# Substitutions in a nanobody against a phage regulatory protein

A tyrosine on one of the target's helices sits where the nanobody's CDR2 and CDR3 loops meet, amid a mix of charged and hydrophobic side chains. The target is a regulatory protein, or possibly one domain of it, from an unclassified Caudoviricetes phage. All structures and outcomes here come from computation, with no affinity measured.

Target sequence: MPKLAVKRDTDYRLTVMIRGEMAAQEISIEKAAEYAGMARSTLYDLLKSPTSYFPQTLRLMRKLSIPVEEMRAAISYPW

Starting nanobody: QVQLVESGGGLVQAGGSLRLSCAASGRISDDYLFGWFRQAPGKEREFVAAIGWRDGITYYADSVKGRFTISRDNAKNTVYLQMNSLKPEDTAVYYCAAIDILEVRDPDANGWKYWGQGTQVTVSS

Folding the sequences together gives this model.
Amino acid sequence: MPKLAVKRDTDYRLTVMIRGEMAAQEISIEKAAEYAGMARSTLYDLLKSPTSYFPQTLRLMRKLSIPVEEMRAAISYPW
Amino acid sequence: QVQLVESGGGLVQAGGSLRLSCAASGRISDDYLFGWFRQAPGKEREFVAAIGWRDGITYYADSVKGRFTISRDNAKNTVYLQMNSLKPEDTAVYYCAAIDILEVRDPDANGWKYWGQGTQVTVSS
């Protein structure tokens, strides 16, 4: 349970950052898929579990100009 | 399965302030992102602000940064938009919206599943 709980919290935070930033910049799902280098259908899987698609997630977040400091904070493990 | 009702709209002079409320009912998940959008007559609906329900992380359109503040009260199932230093170009119908950030969706350009009916904000010179 602790491992799943930690991954779910990290996934939640990454998804919130991605979806919030997409909303703020008015970036469509189609454009976000392009940013991630994925098909649109696969992007939905990324949004459900960004840690399962980490290279694509990092590419997407960099294209959305999410600061490295915020990405690090989202993946921090609470002890 | 979430219903959203906006309130607090009205007529206000330029430079004034107004606070909008969005009462949410139904099944609210910690995984929801709540947002405010606005639409002026003859224009496309545009994003104003969003807040994550669990962590309270906020996002703002550039046009409202520093003037508008989104917040939420989890105990009251309510999202707020405090609008300060209002300008005539802020005149619009303001909509509250919500989306489950973990549920697989095929959102259009608006991206959001649940919408309120809107509340009119009019800023006069």
């Amino acid at each position: 349970m602790p491992k799943l709980a930690v991954k779910r919290d990290t996934d939640y935070r990454l998804t919130v950052m991605i979806r919030g930033e997409m909303a703020a910049q008015e970036i469509s799902i189609e454009k976000a898929a392009e940013y991630a280098g994925m098909a649109r259908s696969t992007l939905y899987d990324l949004l459900k579990s960004p840690t399962s698609y980490f290279p694509q997630t990092l590419r997407l977040m960099r294209k959305l100009s999410i600061p490295v400091e915020e990405m690090r904070a989202a993946i921090s493990y609470p002890w | 399965q979430v219903q959203l009702v906006e309130s607090g709209g009205g007529l206000v002079q330029a430079g004034g302030s107004l606070r909008l409320s969005c009462a949410a009912s139904g099944r609210i998940s910690d995984d929801y992102l709540f947002g405010w959008f606005r639409q002026a007559p003859g224009k496309e609906r545009e994003f104003v602000a969003a807040i994550g329900w669990r962590d309270g992380i906020t996002y703002y359109a550039d046009s409202v940064k520093g003037r508008f503040t989104i917040s939420r009260d989890n105990a009251k199932n309510t999202v707020y938009l405090q609008m300060n230093s209002l300008k005539p170009e802020d005149t619009a119908v303001y909509y509250c919206a919500a989306i489950d950030i973990l549920e697989v969706r095929d959102p259009d350009a608006n991206g959001w599943k649940y919408w309120g009916q809107g509340t009119q904000v009019t800023v006069s010179s």

Numbering runs sequentially along each chain, without an antibody scheme. In the starting model, binder R54, D55 and I101 gather around that tyrosine, target Y12. Binder Y59, L33 and F47 lie farther along the helix, while CDR3 reaches across to target R40 and Y44. Each variant is built from, and compared with, the working design, meaning the best so far.

## R54->E

Binder R54, in CDR2, forms a salt bridge with target D9, lies near R8, and meets Y12 through packing and a backbone hydrogen bond. Glutamate here is predicted to weaken binding. No reliable pose emerges, plausibly because an acid now faces target D9, and the arginine stays.

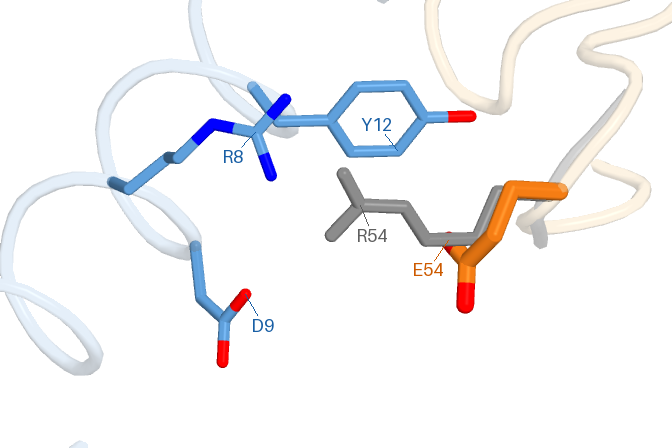
R54->E laid onto the earlier pose beside target R8, D9 and Y12, with the old side chain gray, the new one orange and target residues blue. In every panel, a dashed line is a polar contact in that particular model; some don't hold up in repeat predictions, and the text doesn't count them.

## G111->Q

Binder G111, in CDR3, only grazes target R19. The substitution seems to do little for predicted binding and is not kept. The glutamine finds no steady partner. Binder A109 gains contacts with target R19 and I29, and binder N110 with the backbone of target I27, without evident net benefit.

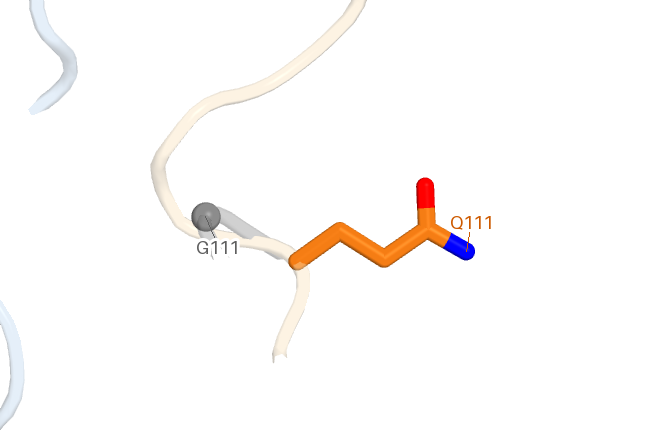
G111->Q, with no target residue near enough to draw.

## Y32->D + Y59->W

Binder Y32, in CDR1, has no steady contact, while Y59, in CDR2, lies against target V16, G20 and E21 and hydrogen-bonds to the V16 backbone. Predicted binding is stronger, and this becomes the working design.

W59 covers the same patch, adds target M17 and hydrogen-bonds to E21. A helical glycine leaves room for a broad ring, which may explain the gain. Binder D32 makes no steady contact, but its share cannot be separated.

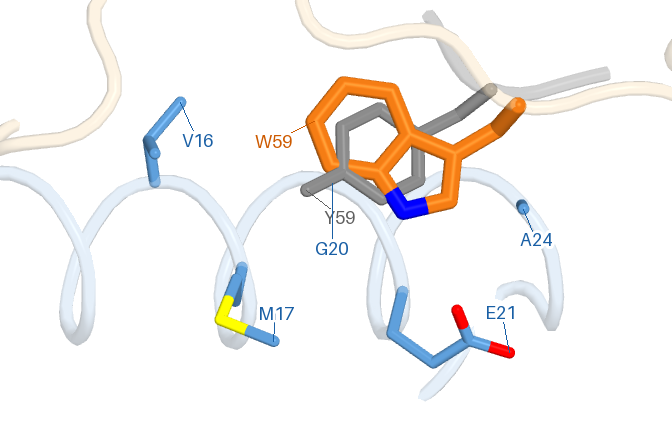
Y59->W with target V16, M17, G20, E21 and A24.

## R54->L + V104->D

Binder R54 pairs with target D9 and rests on Y12. Binder V104, in CDR3, sits among target I29, Y44 and L47, with a backbone hydrogen bond to R40. The model makes this a far worse binder, with no dependable pose. Losing the salt bridge or pushing a charge into a hydrophobic patch could each be responsible.

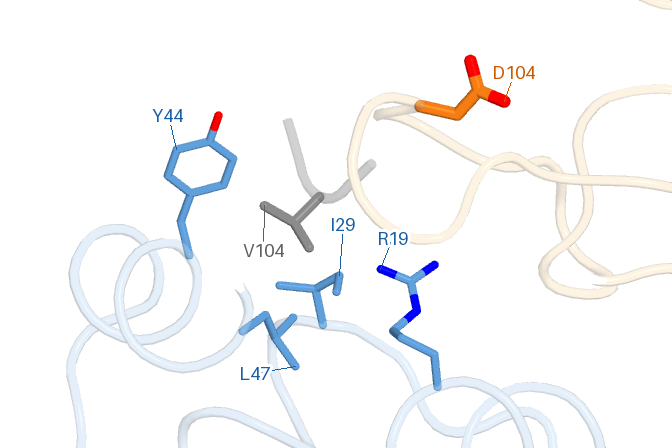
V104->D laid onto the earlier pose, with target R19, I29, Y44 and L47.

## L33->R

Binder L33, in CDR1, brushes target R19, G20 and A23. With arginine in its place, the computed outcome is a steep decline, and the nanobody cannot be placed confidently. A long cation probably fits poorly so close to target R19.

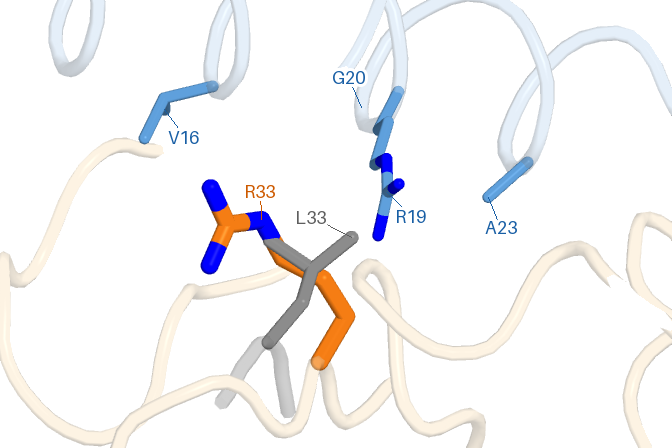
L33->R with target V16, R19, G20 and A23.

## W59->Y + N110->E

Binder W59 covers target V16, M17, G20 and E21, and binder N110, in CDR3, touches target S28. The variant is predicted to be much the weaker binder, and has no reliable pose. Tyrosine supported a pose in the starting design, so I suspect the new acid contributes, perhaps by repelling target E26, but the substitutions are not separated.

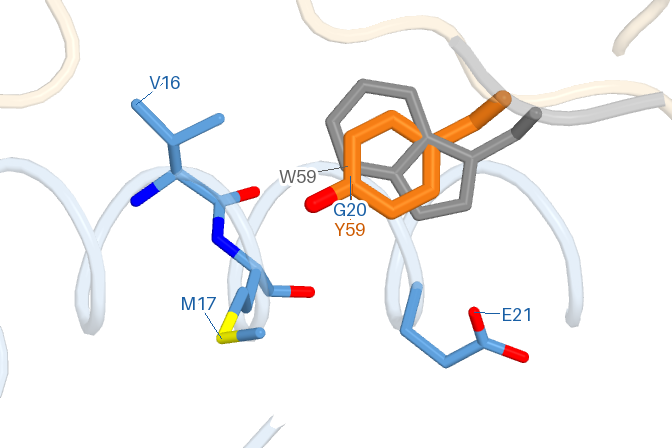
W59->Y with target V16, M17, G20 and E21.

## I57->G + I101->V

Binder I57, in CDR2, just reaches target V16, whereas binder I101, in CDR3, nestles among target Y12, T15, V16 and R19. Trimming both is expected to weaken binding.

V101 still meets target Y12, T15 and V16, but holds R19 through a backbone hydrogen bond instead of packing. Binder L33 and F47 gain contacts, while V104 loses target I29. A less well filled site or a looser CDR2 could explain the loss.

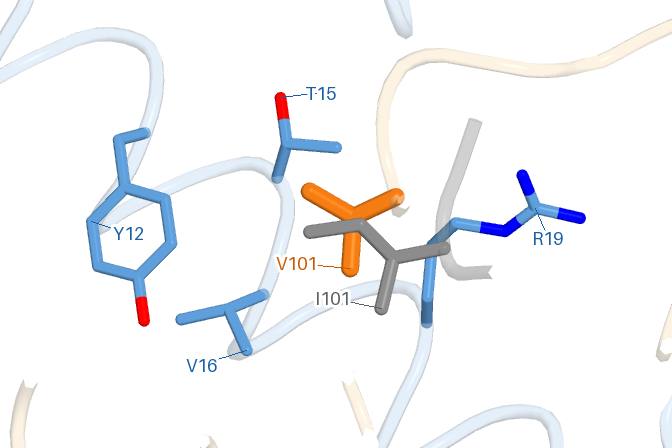
I101->V with target Y12, T15, V16 and R19.

## R54->L + W59->T

Binder R54 holds target D9 and Y12, and binder W59 spans the target helix from V16 to E21. Replacing both seems to hurt predicted binding. L54 keeps target Y12 but has no salt bridge, and T59 reaches only target G20 and E21. New contacts from binder F47, W53 and D55 apparently fail to compensate.

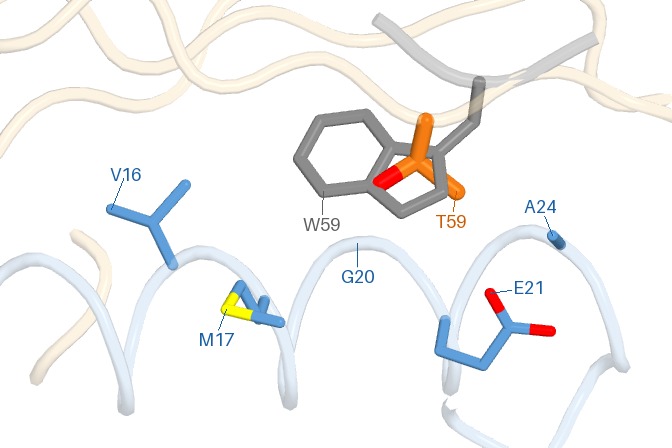
W59->T with target V16, M17, G20, E21 and A24.

## V104->L + N110->I

Binder V104 contacts target I29, Y44, L47 and R40, and binder N110 leans on target S28. Modelled binding is weaker. L104 retains only target Y44 and L47, while I110 skims target R19 and E26. Leucine's different branching or the lost asparagine contact may be the cost.

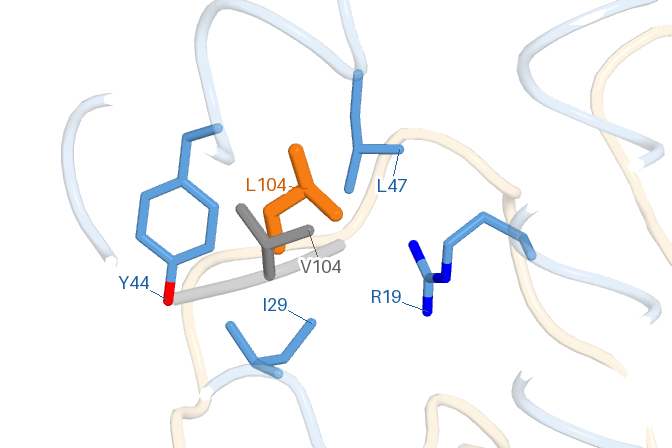
V104->L with target R19, I29, Y44 and L47.

## D55->K

Binder D55, in CDR2, rests against target Y12. The lysine variant is predicted to be a much worse binder, with no trustworthy pose. That packing contact hardly explains so large an effect. More likely, a positive charge is unwelcome near target R13 and binder R54.

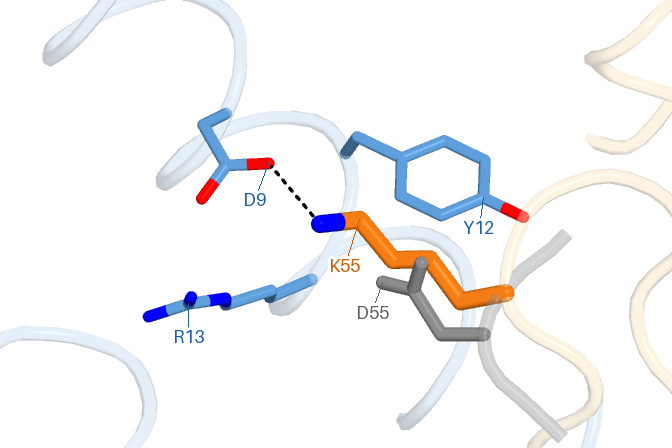
D55->K with target D9, Y12 and R13.

## I101->F

Binder I101 fills the space between target Y12, T15, V16 and R19. Phenylalanine brings a sharp decline in computed binding, and the model settles on no pose. The ring is probably too bulky. Together with the valine variant, this suggests a site sized for isoleucine.

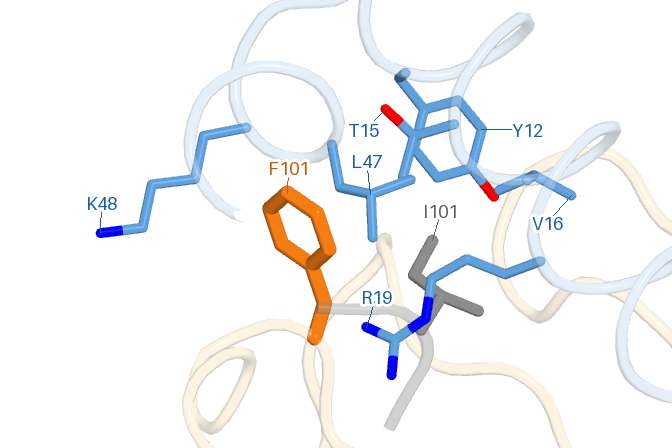
I101->F with target Y12, T15, V16, R19, L47 and K48.

## I99->E + D108->G

In CDR3, binder I99 lightly touches target R19, and binder D108 has no steady partner. The variant is the stronger binder in the prediction and becomes the working design.

E99 forms a salt bridge with target R19, while binder F47 and W59 pick up target A23 and A24, respectively. The charge pair is the natural explanation, although G108, still without steady contact, could help by changing the loop's flexibility.

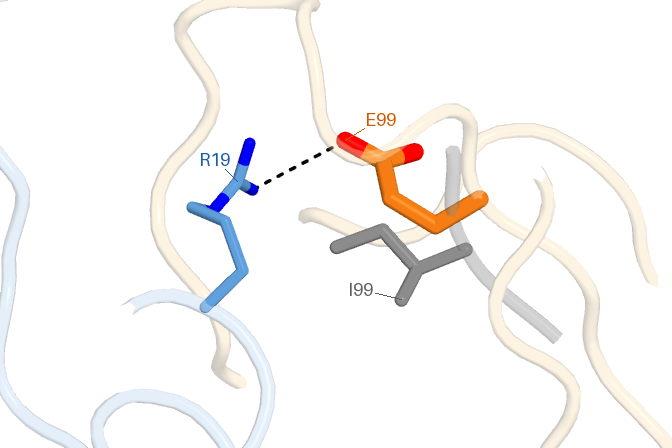
I99->E with target R19.

## V104->I + R105->N

Binder V104 now rests on target Y44, and its CDR3 neighbour R105 grazes target I29. These substitutions are expected to leave binding about equal, and are not kept. I104 reaches target I29, Y44 and L47, while N105 has no steady contact. The patch seems to tolerate another beta-branched side chain, unless opposing effects cancel.

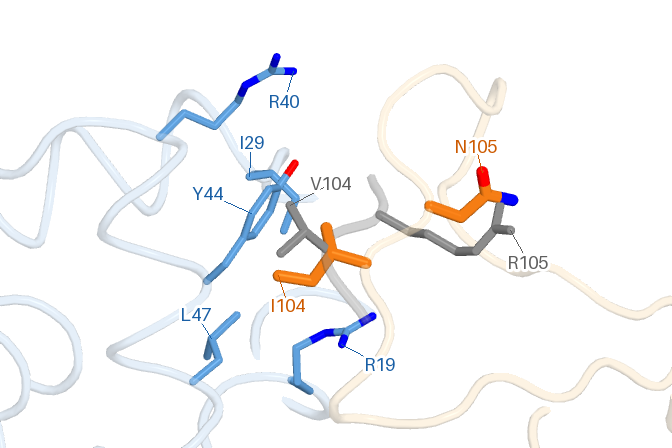
V104->I + R105->N with target R19, I29, R40, Y44 and L47.

## R54->E alongside W59 and E99

Binder R54 still pairs with target D9 and lies on Y12, now with target R13 nearby. Reversing its charge seems to hurt predicted binding badly. Again there is no reliable pose. Any relief of repulsion from target R13 is apparently outweighed by setting an acid against D9.

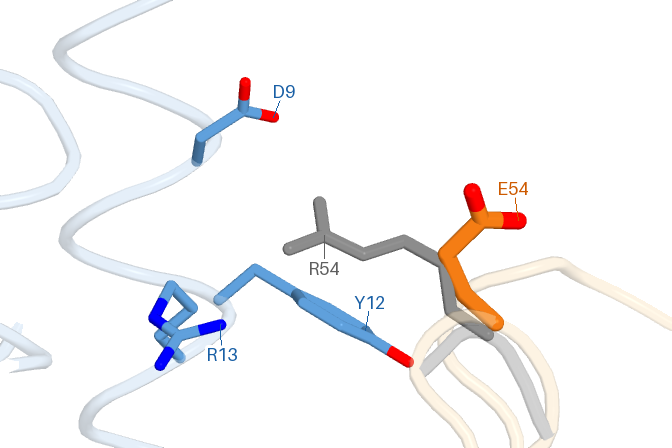
R54->E with target D9, Y12 and R13.

## G111->Q alongside E99 and G108

Binder G111 has no steady contact in the working design. Predicted binding with glutamine is stronger, and the substitution is carried forward.

Q111 lies against target I29, binder R105 and P107 engage target R40, and binder L33 settles onto target R19. The same substitution was neutral earlier, so its value depends on context. Perhaps E99 and G108 have repositioned the loop so that the glutamine can reach.

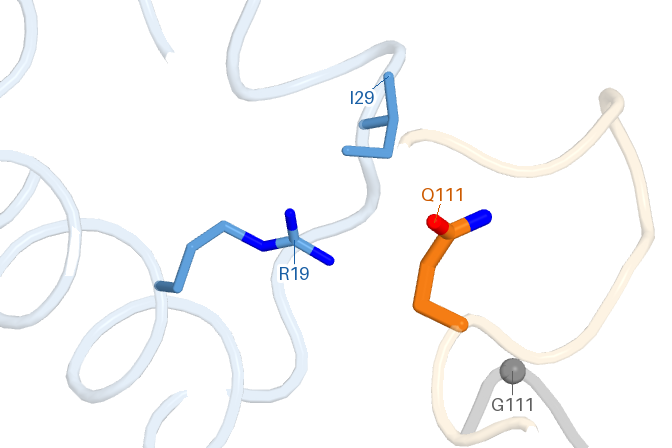
G111->Q with target R19 and I29.

## W59->H

Binder W59 covers target V16, M17, G20, E21 and A24, and hydrogen-bonds to E21. Histidine gives a far worse binder in the model. It touches only target G20 and E21, the pose shifts, and binder L33 and I101 lose their packing against target R19. This single substitution is the cleanest evidence that the large ring helps seat the nanobody.

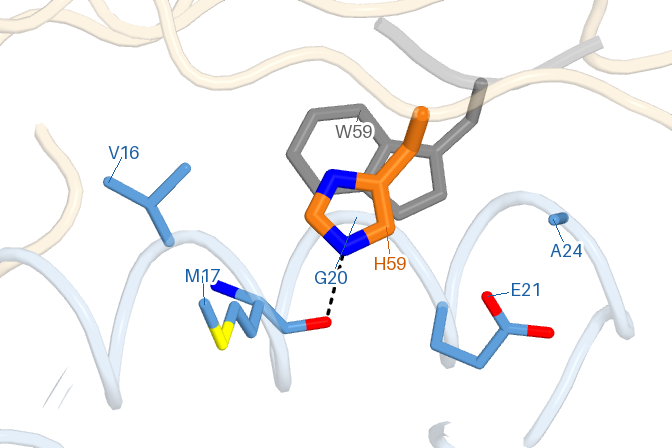
W59->H with target V16, M17, G20, E21 and A24.

## L102->F

Binder L102, in CDR3, makes glancing contact with target T15, R19, Y44, L47 and K48. The computed outcome is essentially no change, so leucine stays. F102 presses against target D11, Y12, T15 and K48, but binder I101 loses its packing with target R19, and binder R105 its hydrogen bond to target R40. Gains and losses may balance.

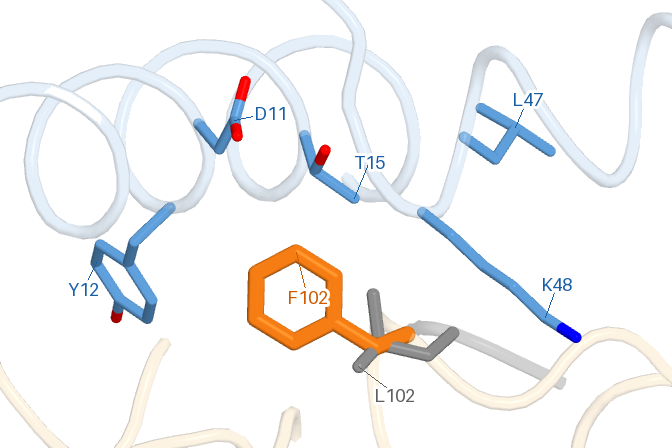
L102->F with target D11, Y12, T15, L47 and K48.

## R54->K + R105->T

Binder R54 engages target D9 and Y12, and binder R105 has a backbone hydrogen bond to target R40. The variant is predicted to bind far more weakly.

K54 keeps target Y12 but loses the salt bridge despite its charge. T105 has no steady contact, and binder Q111 leaves target I29, although binder D106 gains a salt bridge to target R40. Arginine's reach and geometry may matter at position 54, but the CDR3 substitution could share the blame.

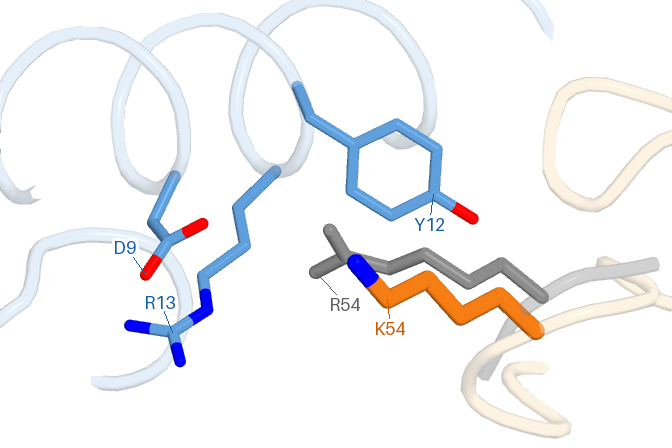
R54->K with target D9, Y12 and R13.

## The resulting design

The best design overall carries Y32->D + Y59->W + I99->E + D108->G + G111->Q. It is predicted to bind far better than the start, with a confidently modelled interface.

Final sequence: QVQLVESGGGLVQAGGSLRLSCAASGRISDDDLFGWFRQAPGKEREFVAAIGWRDGITWYADSVKGRFTISRDNAKNTVYLQMNSLKPEDTAVYYCAAEDILEVRDPGANQWKYWGQGTQVTVSS

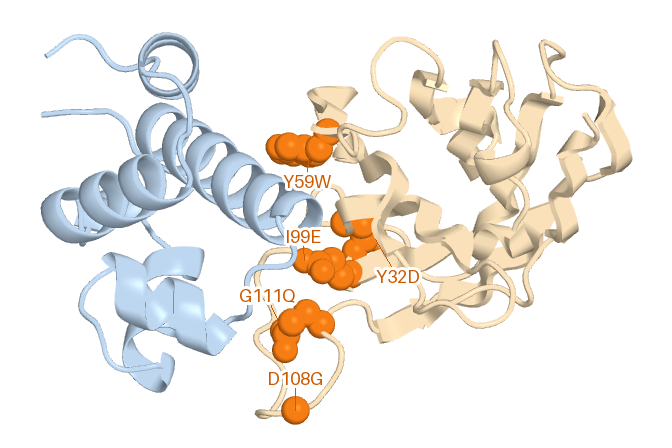
The whole final complex, with the target pale blue, the binder pale orange and side chains that differ from the start as orange spheres.

## What this target wants

The predictions favor a binder that follows the chemistry along the target helix from D9 to A24. That means arginine at binder position 54 for target D9 and Y12, isoleucine at 101 between target Y12 and R19, and tryptophan at 59 over target G20. They also favor glutamate at 99 facing target R19, though it is only tested with a second substitution. Binder L33 and framework F47 add hydrophobic packing along the same helix.

Beside that helix, the models favor valine or isoleucine at binder position 104 against target I29 and Y44. Glutamine at 111 also meets target I29, but helps only with the earlier substitutions in place. Extra bulk at binder position 102 brings no net gain.

The predictions argue against an acid at binder position 54, a positive charge at 33 or 55, a smaller ring at 59 and phenylalanine at 101. On the less certain evidence of paired substitutions, an acid at 104 or 110 and even lysine at 54 are also best avoided.